# Single replacements in a minibinder against 8-oxo-dGTP diphosphatase

The target is 8-oxo-dGTP diphosphatase from Actinomycetes.

Target sequence: MMLTVAAAVVLREGRLLVVSKQAAPDVFYLPGGKLEPGETHEQAMRREVHEELGVVVREAEHFLDVEAPAAIERVPMSLTVFLAEIDGEPARQAELAALDWVADATRPGLGPAIRDHVIPALVDAGLLAGSS

Starting minibinder sequence: SERRRELLAQIEALADDPDADVDDFKARFAAEGSDEDAKNLIVIILALKRVYERRRRAGEDPAEDQRKIELLRRLQSALLSNVAERRQRREAE

Co-folded model of the target and the binder:
Amino acid sequence: MMLTVAAAVVLREGRLLVVSKQAAPDVFYLPGGKLEPGETHEQAMRREVHEELGVVVREAEHFLDVEAPAAIERVPMSLTVFLAEIDGEPARQAELAALDWVADATRPGLGPAIRDHVIPALVDAGLLAGSS
Amino acid sequence: SERRRELLAQIEALADDPDADVDDFKARFAAEGSDEDAKNLIVIILALKRVYERRRRAGEDPAEDQRKIELLRRLQSALLSNVAERRQRREAE
């Protein structure tokens, strides 16, 4: 029983966009969600970004594949991560509780995939500076 | 920067080579490269993938552009693997 999830890395001014949902407002993860039948991973990511943040992904490219526990469901997850460029300012839609912009993995509440895999890979790639 | 231009030229030559050897690239970078070079290469690779993706959508030679995109994805994965392995070795010391 493995979740198949696609998500977006959105970077601005040295910070990574993370979101939380109203159902678990203290848990933060990348904008994204589960694939629907017939979707590619990129299609799912683009749909979820629009639904959650009200913005359109202008450009996207695959960055990383991660296997980690899902932040909320606590089951195995296969996560496909895209670097995404968006047009405009992301804004909470009805299901999100919060948006935050993080510079490193030290924020409390980051899901395992972000904390242990995505942020370290972004730092290794020179796309985030990491902890000062 | 002169180093960045050298690295760009190397990646472009690999992308133009239909017989490019990703395992050889990984091994050379592990032996000779630095983490600074790896970061520069990843930025270069991401930029080039965008160029080839735009060209593929324009449709002049989409199979060739797709081949280049797939090669660049493999090079990126090899570089990230090398950097992670070096970081893990430092942490084990």
């Amino acid at each position: 029983m493995m979740l198949t999830v696609a998500a977006a890395v959105v970077l601005r001014e040295g910070r990574l966009l993370v979101v939380s949902k109203q159902a678990a407002p203290d848990v933060f993860y990348l904008p994204g969600g589960k694939l629907e039948p017939g979707e590619t991973h990129e299609q799912a990511m683009r749909r979820e970004v629009h639904e959650e943040l009200g913005v359109v992904v202008r450009e996207a490219e695959h960055f990383l594949d991660v296997e980690a526990p899902a932040a909320i469901e606590r089951v195995p997850m296969s996560l496909t991560v895209f670097l995404a460029e968006i047009d405009g300012e992301p804004a909470r839609q009805a299901e999100l509780a919060a948006l935050d912009w993080v510079a490193d993995a030290t924020r409390p509440g980051l899901g395992p995939a972000i904390r242990d895999h995505v942020i370290p890979a972004l730092v290794d790639a020179g796309l985030l500076a990491g902890s000062s | 920067s002169e180093r960045r231009r050298e690295l760009l030229a190397q990646i472009e030559a690999l992308a133009d080579d239909p017989d490019a050897d990703v395992d050889d690239f990984k091994a050379r970078f592990a032996a000779e490269g630095s983490d600074e070079d790896a970061k520069n290469l990843i930025v270069i690779i991401l930029a080039l993938k965008r160029v080839y993706e735009r060209r593929r959508r324009a449709g002049e030679d989409p199979a060739e552009d797709q081949r280049k995109i797939e090669l660049l994805r493999r090079l990126q994965s090899a570089l990230l693997s090398n950097v992670a392995e070096r970081r893990q070795r430092r942490e084990a010391e």

Every structure and binding outcome here is a prediction from a modeled interface, not a measurement.

## Trial 1: R73Q

Bearing the R73Q replacement, the binder is predicted to bind the target more strongly than the starting design does. Arg73, on binder helix 4, rests against target His62. Gln73 keeps that contact and adds a hydrogen bond to the backbone of target Phe63, while binder Leu80 gains contact with the same residue. A shorter, neutral amide may fit this target strand better than arginine. The variant becomes the running best.

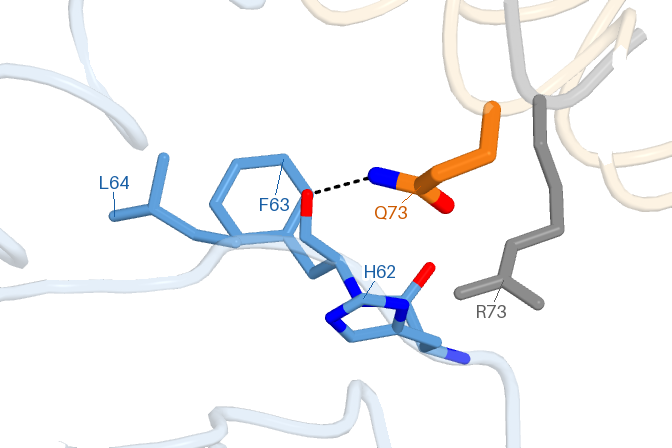
R73Q near target His62, Phe63 and Leu64, with the old side chain in gray, the new one in orange and target residues in blue. These views use one predicted model apiece and draw its polar contacts as dashes; some don't hold up in repeat predictions, and the text doesn't count them.

## Trial 2: L80V

The L80V variant, set against the running best, is predicted to be a far weaker binder. Leu80, on binder helix 4, lies against target Phe63, Asp124 and Ala125, spanning a strand and a helix. The valine variant cannot be placed reliably on the target, so its contacts are unknown. Valine is shorter and less favorable in a helix, and either property could contribute. Leu80 stays.

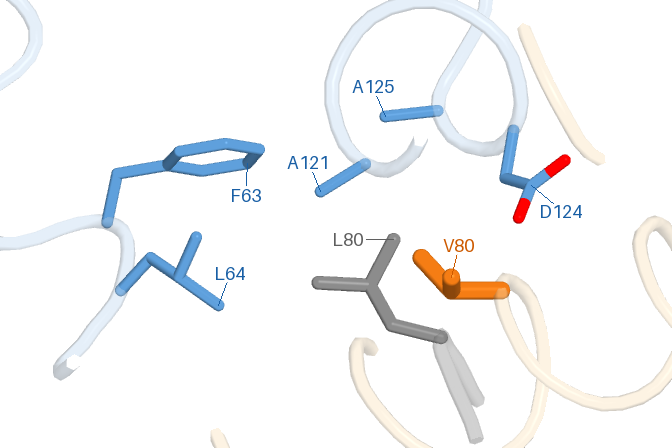
L80V with target Phe63, Leu64, Ala121, Asp124 and Ala125.

## Trial 3: E53K

In the prediction, E53K appears to boost binding. Glu53, on binder helix 3, holds a negative charge close to target Glu61. Lys53 instead forms a salt bridge with Glu61 and a hydrogen bond to the backbone of target Ala60. Turning repulsion into attraction is the likely benefit.

Other contacts shift as well. Binder Lys49 gains packing and a salt bridge with Glu61, and binder Gln76 gains a hydrogen bond to the backbone of target His62. Binder Arg50 and Arg54 release target Glu61 and Glu59, respectively. E53K joins R73Q in the running best.

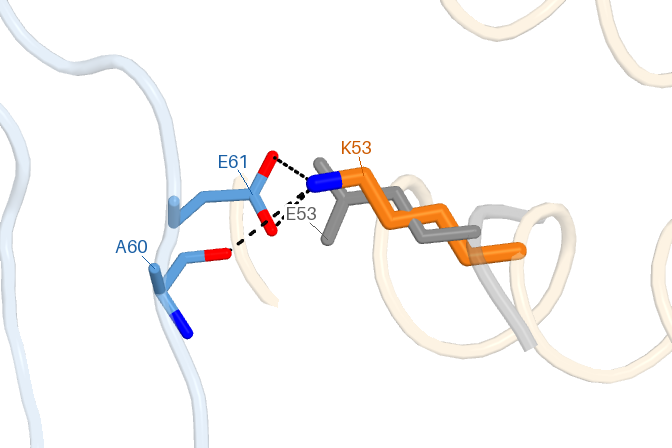
E53K beside target Ala60 and Glu61.

## Trial 4: K39L

Bearing K39L, the binder is expected to bind the target much less strongly. Lys39, on binder helix 3, lies across target Asp124, Ala125 and Gly126, where a helix gives way to a loop. Leu39 still touches the first two but loses Gly126. The loss of reach or of positive charge may matter, although this trial cannot separate them. Lys39 is retained.

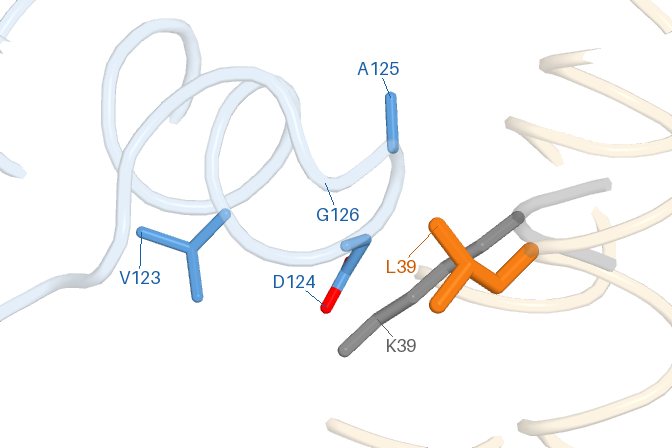
K39L with target Val123, Asp124, Ala125 and Gly126.

## Trial 5: Q76K

Set against the running best, the Q76K variant is modeled as a far weaker binder. Gln76, on binder helix 4, forms hydrogen bonds to the backbone of target His62 and Phe63. Lys76 keeps only the Phe63 bond, and added packing of binder Leu80 against target Asp124 and Ala125 does not compensate. Glutamine can both donate and accept hydrogen bonds, which probably suits an exposed strand backbone better than lysine's donor-only side chain. The replacement is dropped.

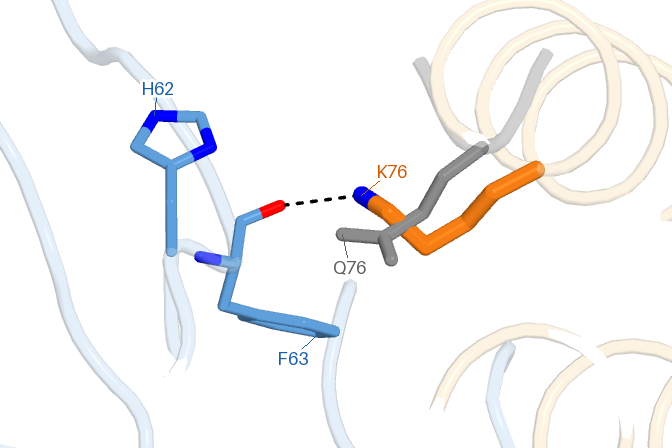
Q76K beside target His62 and Phe63.

## Trial 6: Q73R

As modeled, Q73R appears to compromise binding. It restores the starting residue on binder helix 4, now with Lys53 present. In the running best, Gln73 simply rests against target His62. Arg73 keeps this packing and adds a hydrogen bond to His62 and a salt bridge with target Asp65, but binder Gln76 loses its bond to the His62 backbone.

The result agrees with trial 1 and suggests that arginine's own contacts matter less than a close fit of the helix along the strand. Gln73 stays.

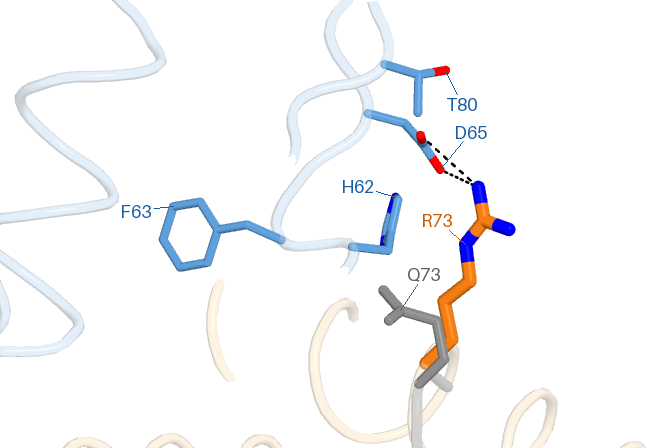
Q73R with target His62, Phe63, Asp65 and Thr80.

## Trial 7: V43Q

With the V43Q replacement, the binder is predicted to bind the target more strongly. Val43, on binder helix 3, makes no consistent contact with the target. Gln43 reaches the backbone of target Ala125 and forms a hydrogen bond, while binder Lys39 loses contact with target Asp124. Backbone carbonyls at the end of a helix often lack partners, so a longer polar side chain plausibly satisfies one here. The running best now carries R73Q, E53K and V43Q.

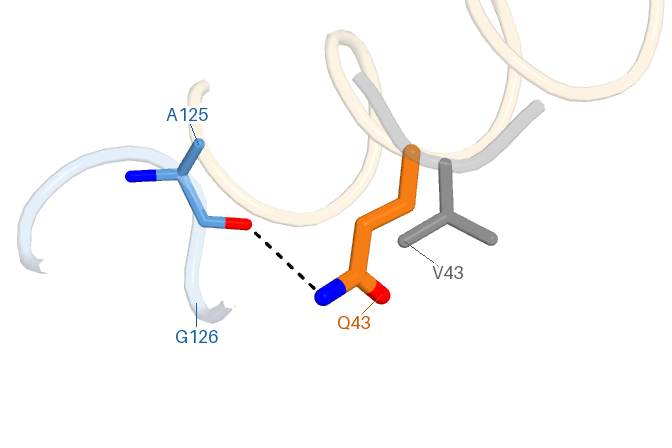
V43Q beside target Ala125 and Gly126.

## Trial 8: K39Y

The K39Y variant is computed to be a far weaker binder than the running best. Binder Lys39 touches target Ala125 and Gly126, and Tyr39 keeps both contacts while adding target Asp124. The contacts therefore do not explain the loss. Tyrosine and leucine both lack lysine's charge and slender, flexible chain, which is a more plausible common cause than the missing Gly126 contact in trial 4. Lys39 remains.

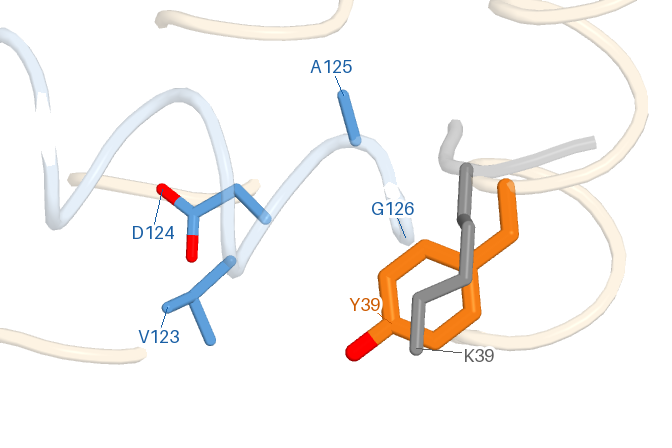
K39Y with target Val123, Asp124, Ala125 and Gly126.

## Trial 9: Q76K

In the prediction, Q76K, now made with Gln43 present, appears to compromise binding. As in trial 5, binder Lys76 keeps glutamine's hydrogen bond to the backbone of target Phe63 but loses the one to His62. Binder Lys49 also loses its bond to the His62 backbone, although binder Gln73 gains a hydrogen bond to that residue. The penalty is smaller than before, but both trials point to an amide as the better partner for this strand. Gln76 is kept.

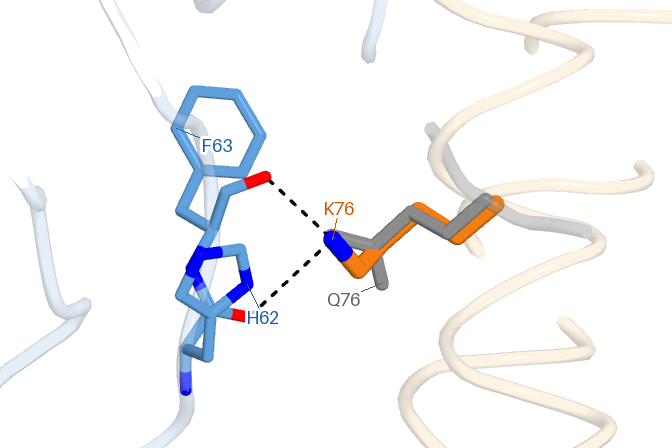
Q76K next to target His62 and Phe63.

## Trial 10: V83W

Bearing V83W, the binder is expected to bind the target less strongly. Val83, on binder helix 4, sits against target Asp124, as does Trp83. Binder Leu80 gains contact with target Leu64, and binder Arg87 with target Pro120. These additions do not account for the decline, though a bulky ring may be awkward to accommodate beside the aspartate. The running best is unchanged.

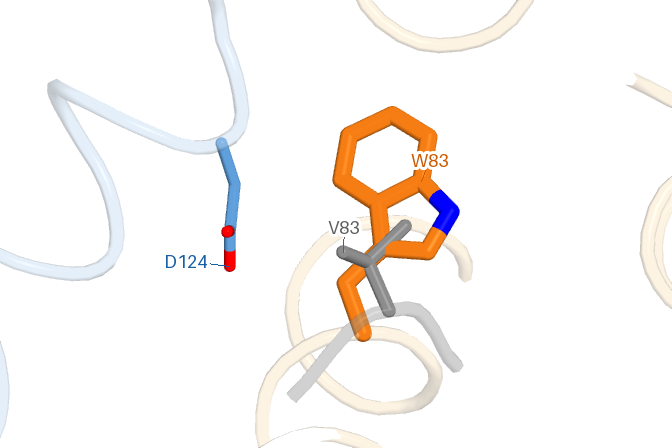
V83W beside target Asp124.

## Trial 11: K53D

The K53D variant, set against the running best, is predicted to be a weaker binder. Binder Lys53 forms a salt bridge with target Glu61, whereas Asp53 finds no stable partner. Binder Arg50 and Arg54 regain their salt bridges with target Glu61 and Glu59, and binder Gln73 bonds to the backbone of target Phe63, without making up the difference. Together with trial 3, this suggests that an acidic side chain is poorly matched to this acidic patch. Lys53 stays.

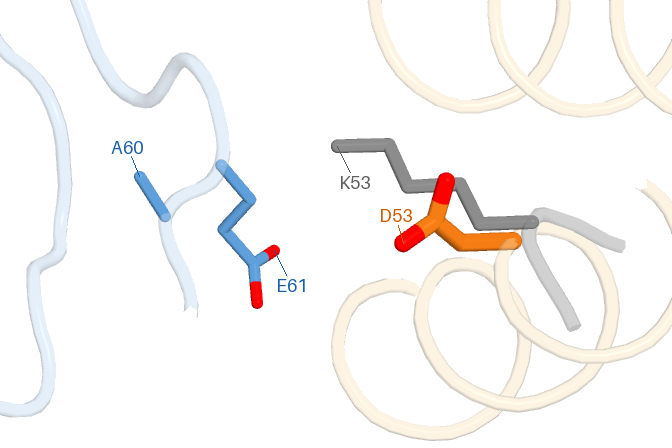
K53D with target Ala60 and Glu61.

## Trial 12: L80M

As modeled, L80M appears to be roughly neutral for binding. In the running best, binder Leu80 contacts target Phe63, and Met80 extends this to target Leu64. Methionine is hydrophobic, long and well suited to a helix, which may explain why it is tolerated where valine is not. The added contact brings no clear gain, and Leu80 is retained.

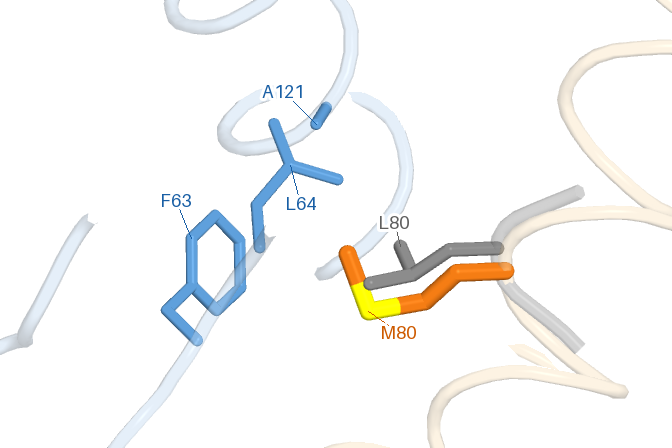
L80M with target Phe63, Leu64 and Ala121.

## Trial 13: K53Y

Carrying K53Y, the binder is predicted to bind the target less strongly. Binder Tyr53 leans against target Glu61 but cannot reproduce lysine's salt bridge, and binder Arg50 pairs with that glutamate instead. Lysine thus outperforms a neutral residue as well as both acidic ones, suggesting that its positive charge helps beyond merely removing repulsion. The replacement is not carried forward.

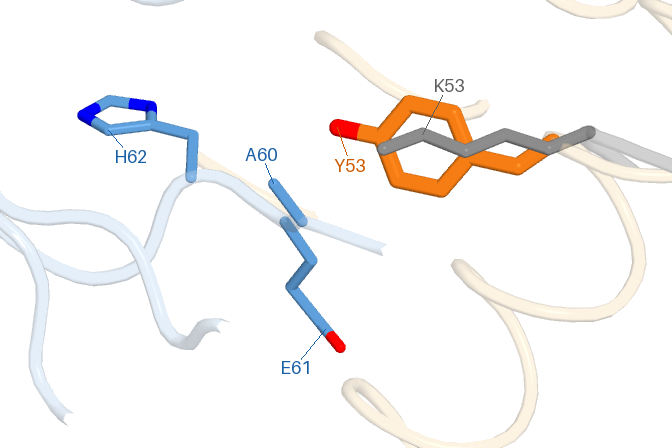
K53Y with target Ala60, Glu61 and His62.

## Trial 14: I42N

Compared with the running best, the I42N variant is expected to be a far weaker binder. Ile42, on binder helix 3, makes a hydrophobic contact with target Ala125. The asparagine variant yields no dependable bound arrangement from which to read new contacts. A polar side chain may disrupt this nonpolar contact or unsettle the binder's own helices. Ile42 stays.

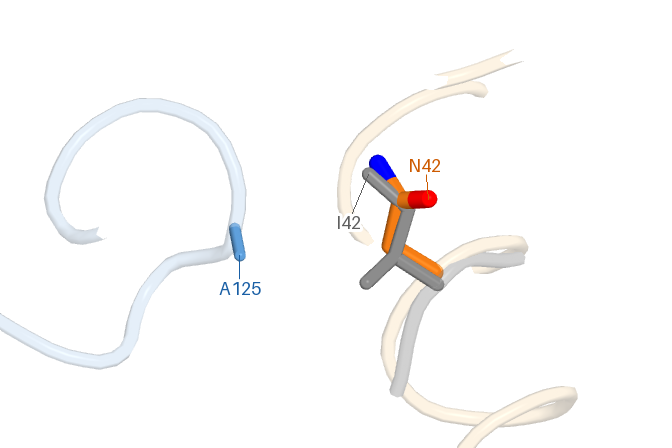
I42N near target Ala125, with the variant superimposed on the earlier design's pose.

## Trial 15: K49H

In the prediction, K49H appears to compromise binding. Lys49, on binder helix 3, lies along target Glu61, forms a salt bridge with it and donates a hydrogen bond to the backbone of target His62. His49 keeps only the packing. Binder Lys53 also loses its salt bridge with Glu61, while binder Arg50 gains one. Histidine, shorter and mostly uncharged, probably cannot serve both the carboxylate and the backbone. Lys49 is kept.

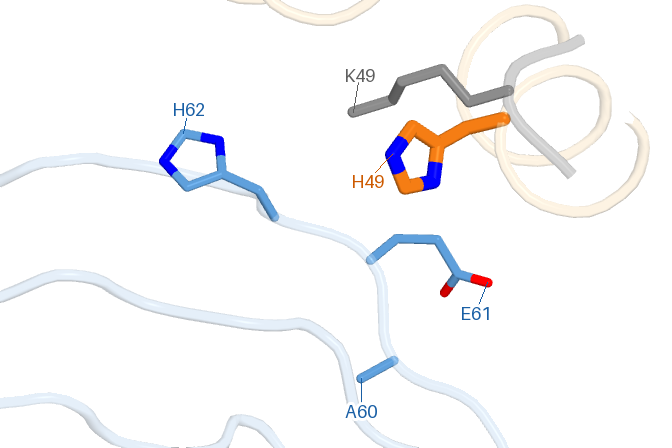
K49H with target Ala60, Glu61 and His62.

## Trial 16: K39H

Bearing K39H, the binder is predicted to bind the target much less strongly. Binder His39 preserves lysine's contacts with target Ala125 and Gly126 and adds a hydrogen bond to the backbone of target Asp124. Binder Leu80 gains contact with Ala125, but binder Gln43 loses its bond to that residue's backbone.

That lost bond cannot explain every result at position 39, because leucine fares badly before Gln43 is present. All three replacements remove a flexible, positively charged side chain near Asp124. This may be their shared cost, although Lys39 shows no salt bridge. The replacement is dropped.

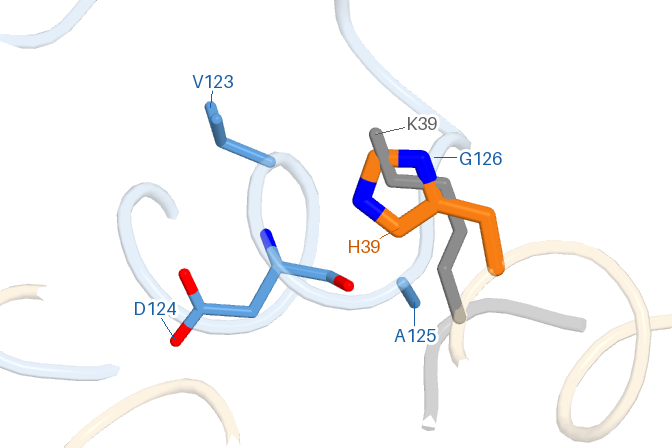
K39H with target Val123, Asp124, Ala125 and Gly126.

## Final design and target preferences

The best design overall carries V43Q, E53K and R73Q. It is predicted to bind far more strongly than the starting design, with a confidently modeled interface.

Final sequence: SERRRELLAQIEALADDPDADVDDFKARFAAEGSDEDAKNLIQIILALKRVYKRRRRAGEDPAEDQRKIELLQRLQSALLSNVAERRQRREAE

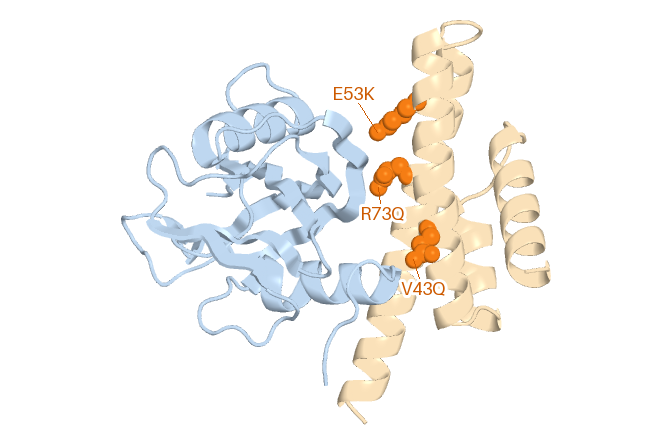
The whole final complex, with the target in pale blue, the binder in pale orange and side chains that differ from the start as orange spheres.

Along the target strand from Ala60 to Leu64, the predictions favor positive charge and partners for the backbone. Binder Lys49 and Lys53 pair with target Glu61, while binder Arg50 pairs with nearby target Glu85. Glutamine is preferred at binder position 73, against target His62, and at position 76, where it bonds to the backbone of His62 and Phe63. Position 80 favors a long hydrophobic side chain, leucine or methionine, against target Phe63.

Where the target helix ends, at Asp124 to Gly126, the predictions favor lysine at binder position 39, hydrophobic isoleucine at 42, a hydrogen-bonding glutamine at 43 and compact valine at 83. Binder Leu46 against target Leu83, and binder Arg87 paired with target Asp124, complete the interface, though neither is varied here, nor is Arg50.

The largest predicted losses come from putting leucine, tyrosine or histidine at binder position 39, asparagine at 42, valine at 80 or, in one of its two trials, lysine at 76. The predictions also disfavor histidine at 49, an acidic residue or tyrosine at 53, arginine at 73 and tryptophan at 83. Several of these variants add contacts, so matching the target's charge and exposed backbone appears to matter more than touching more of its surface.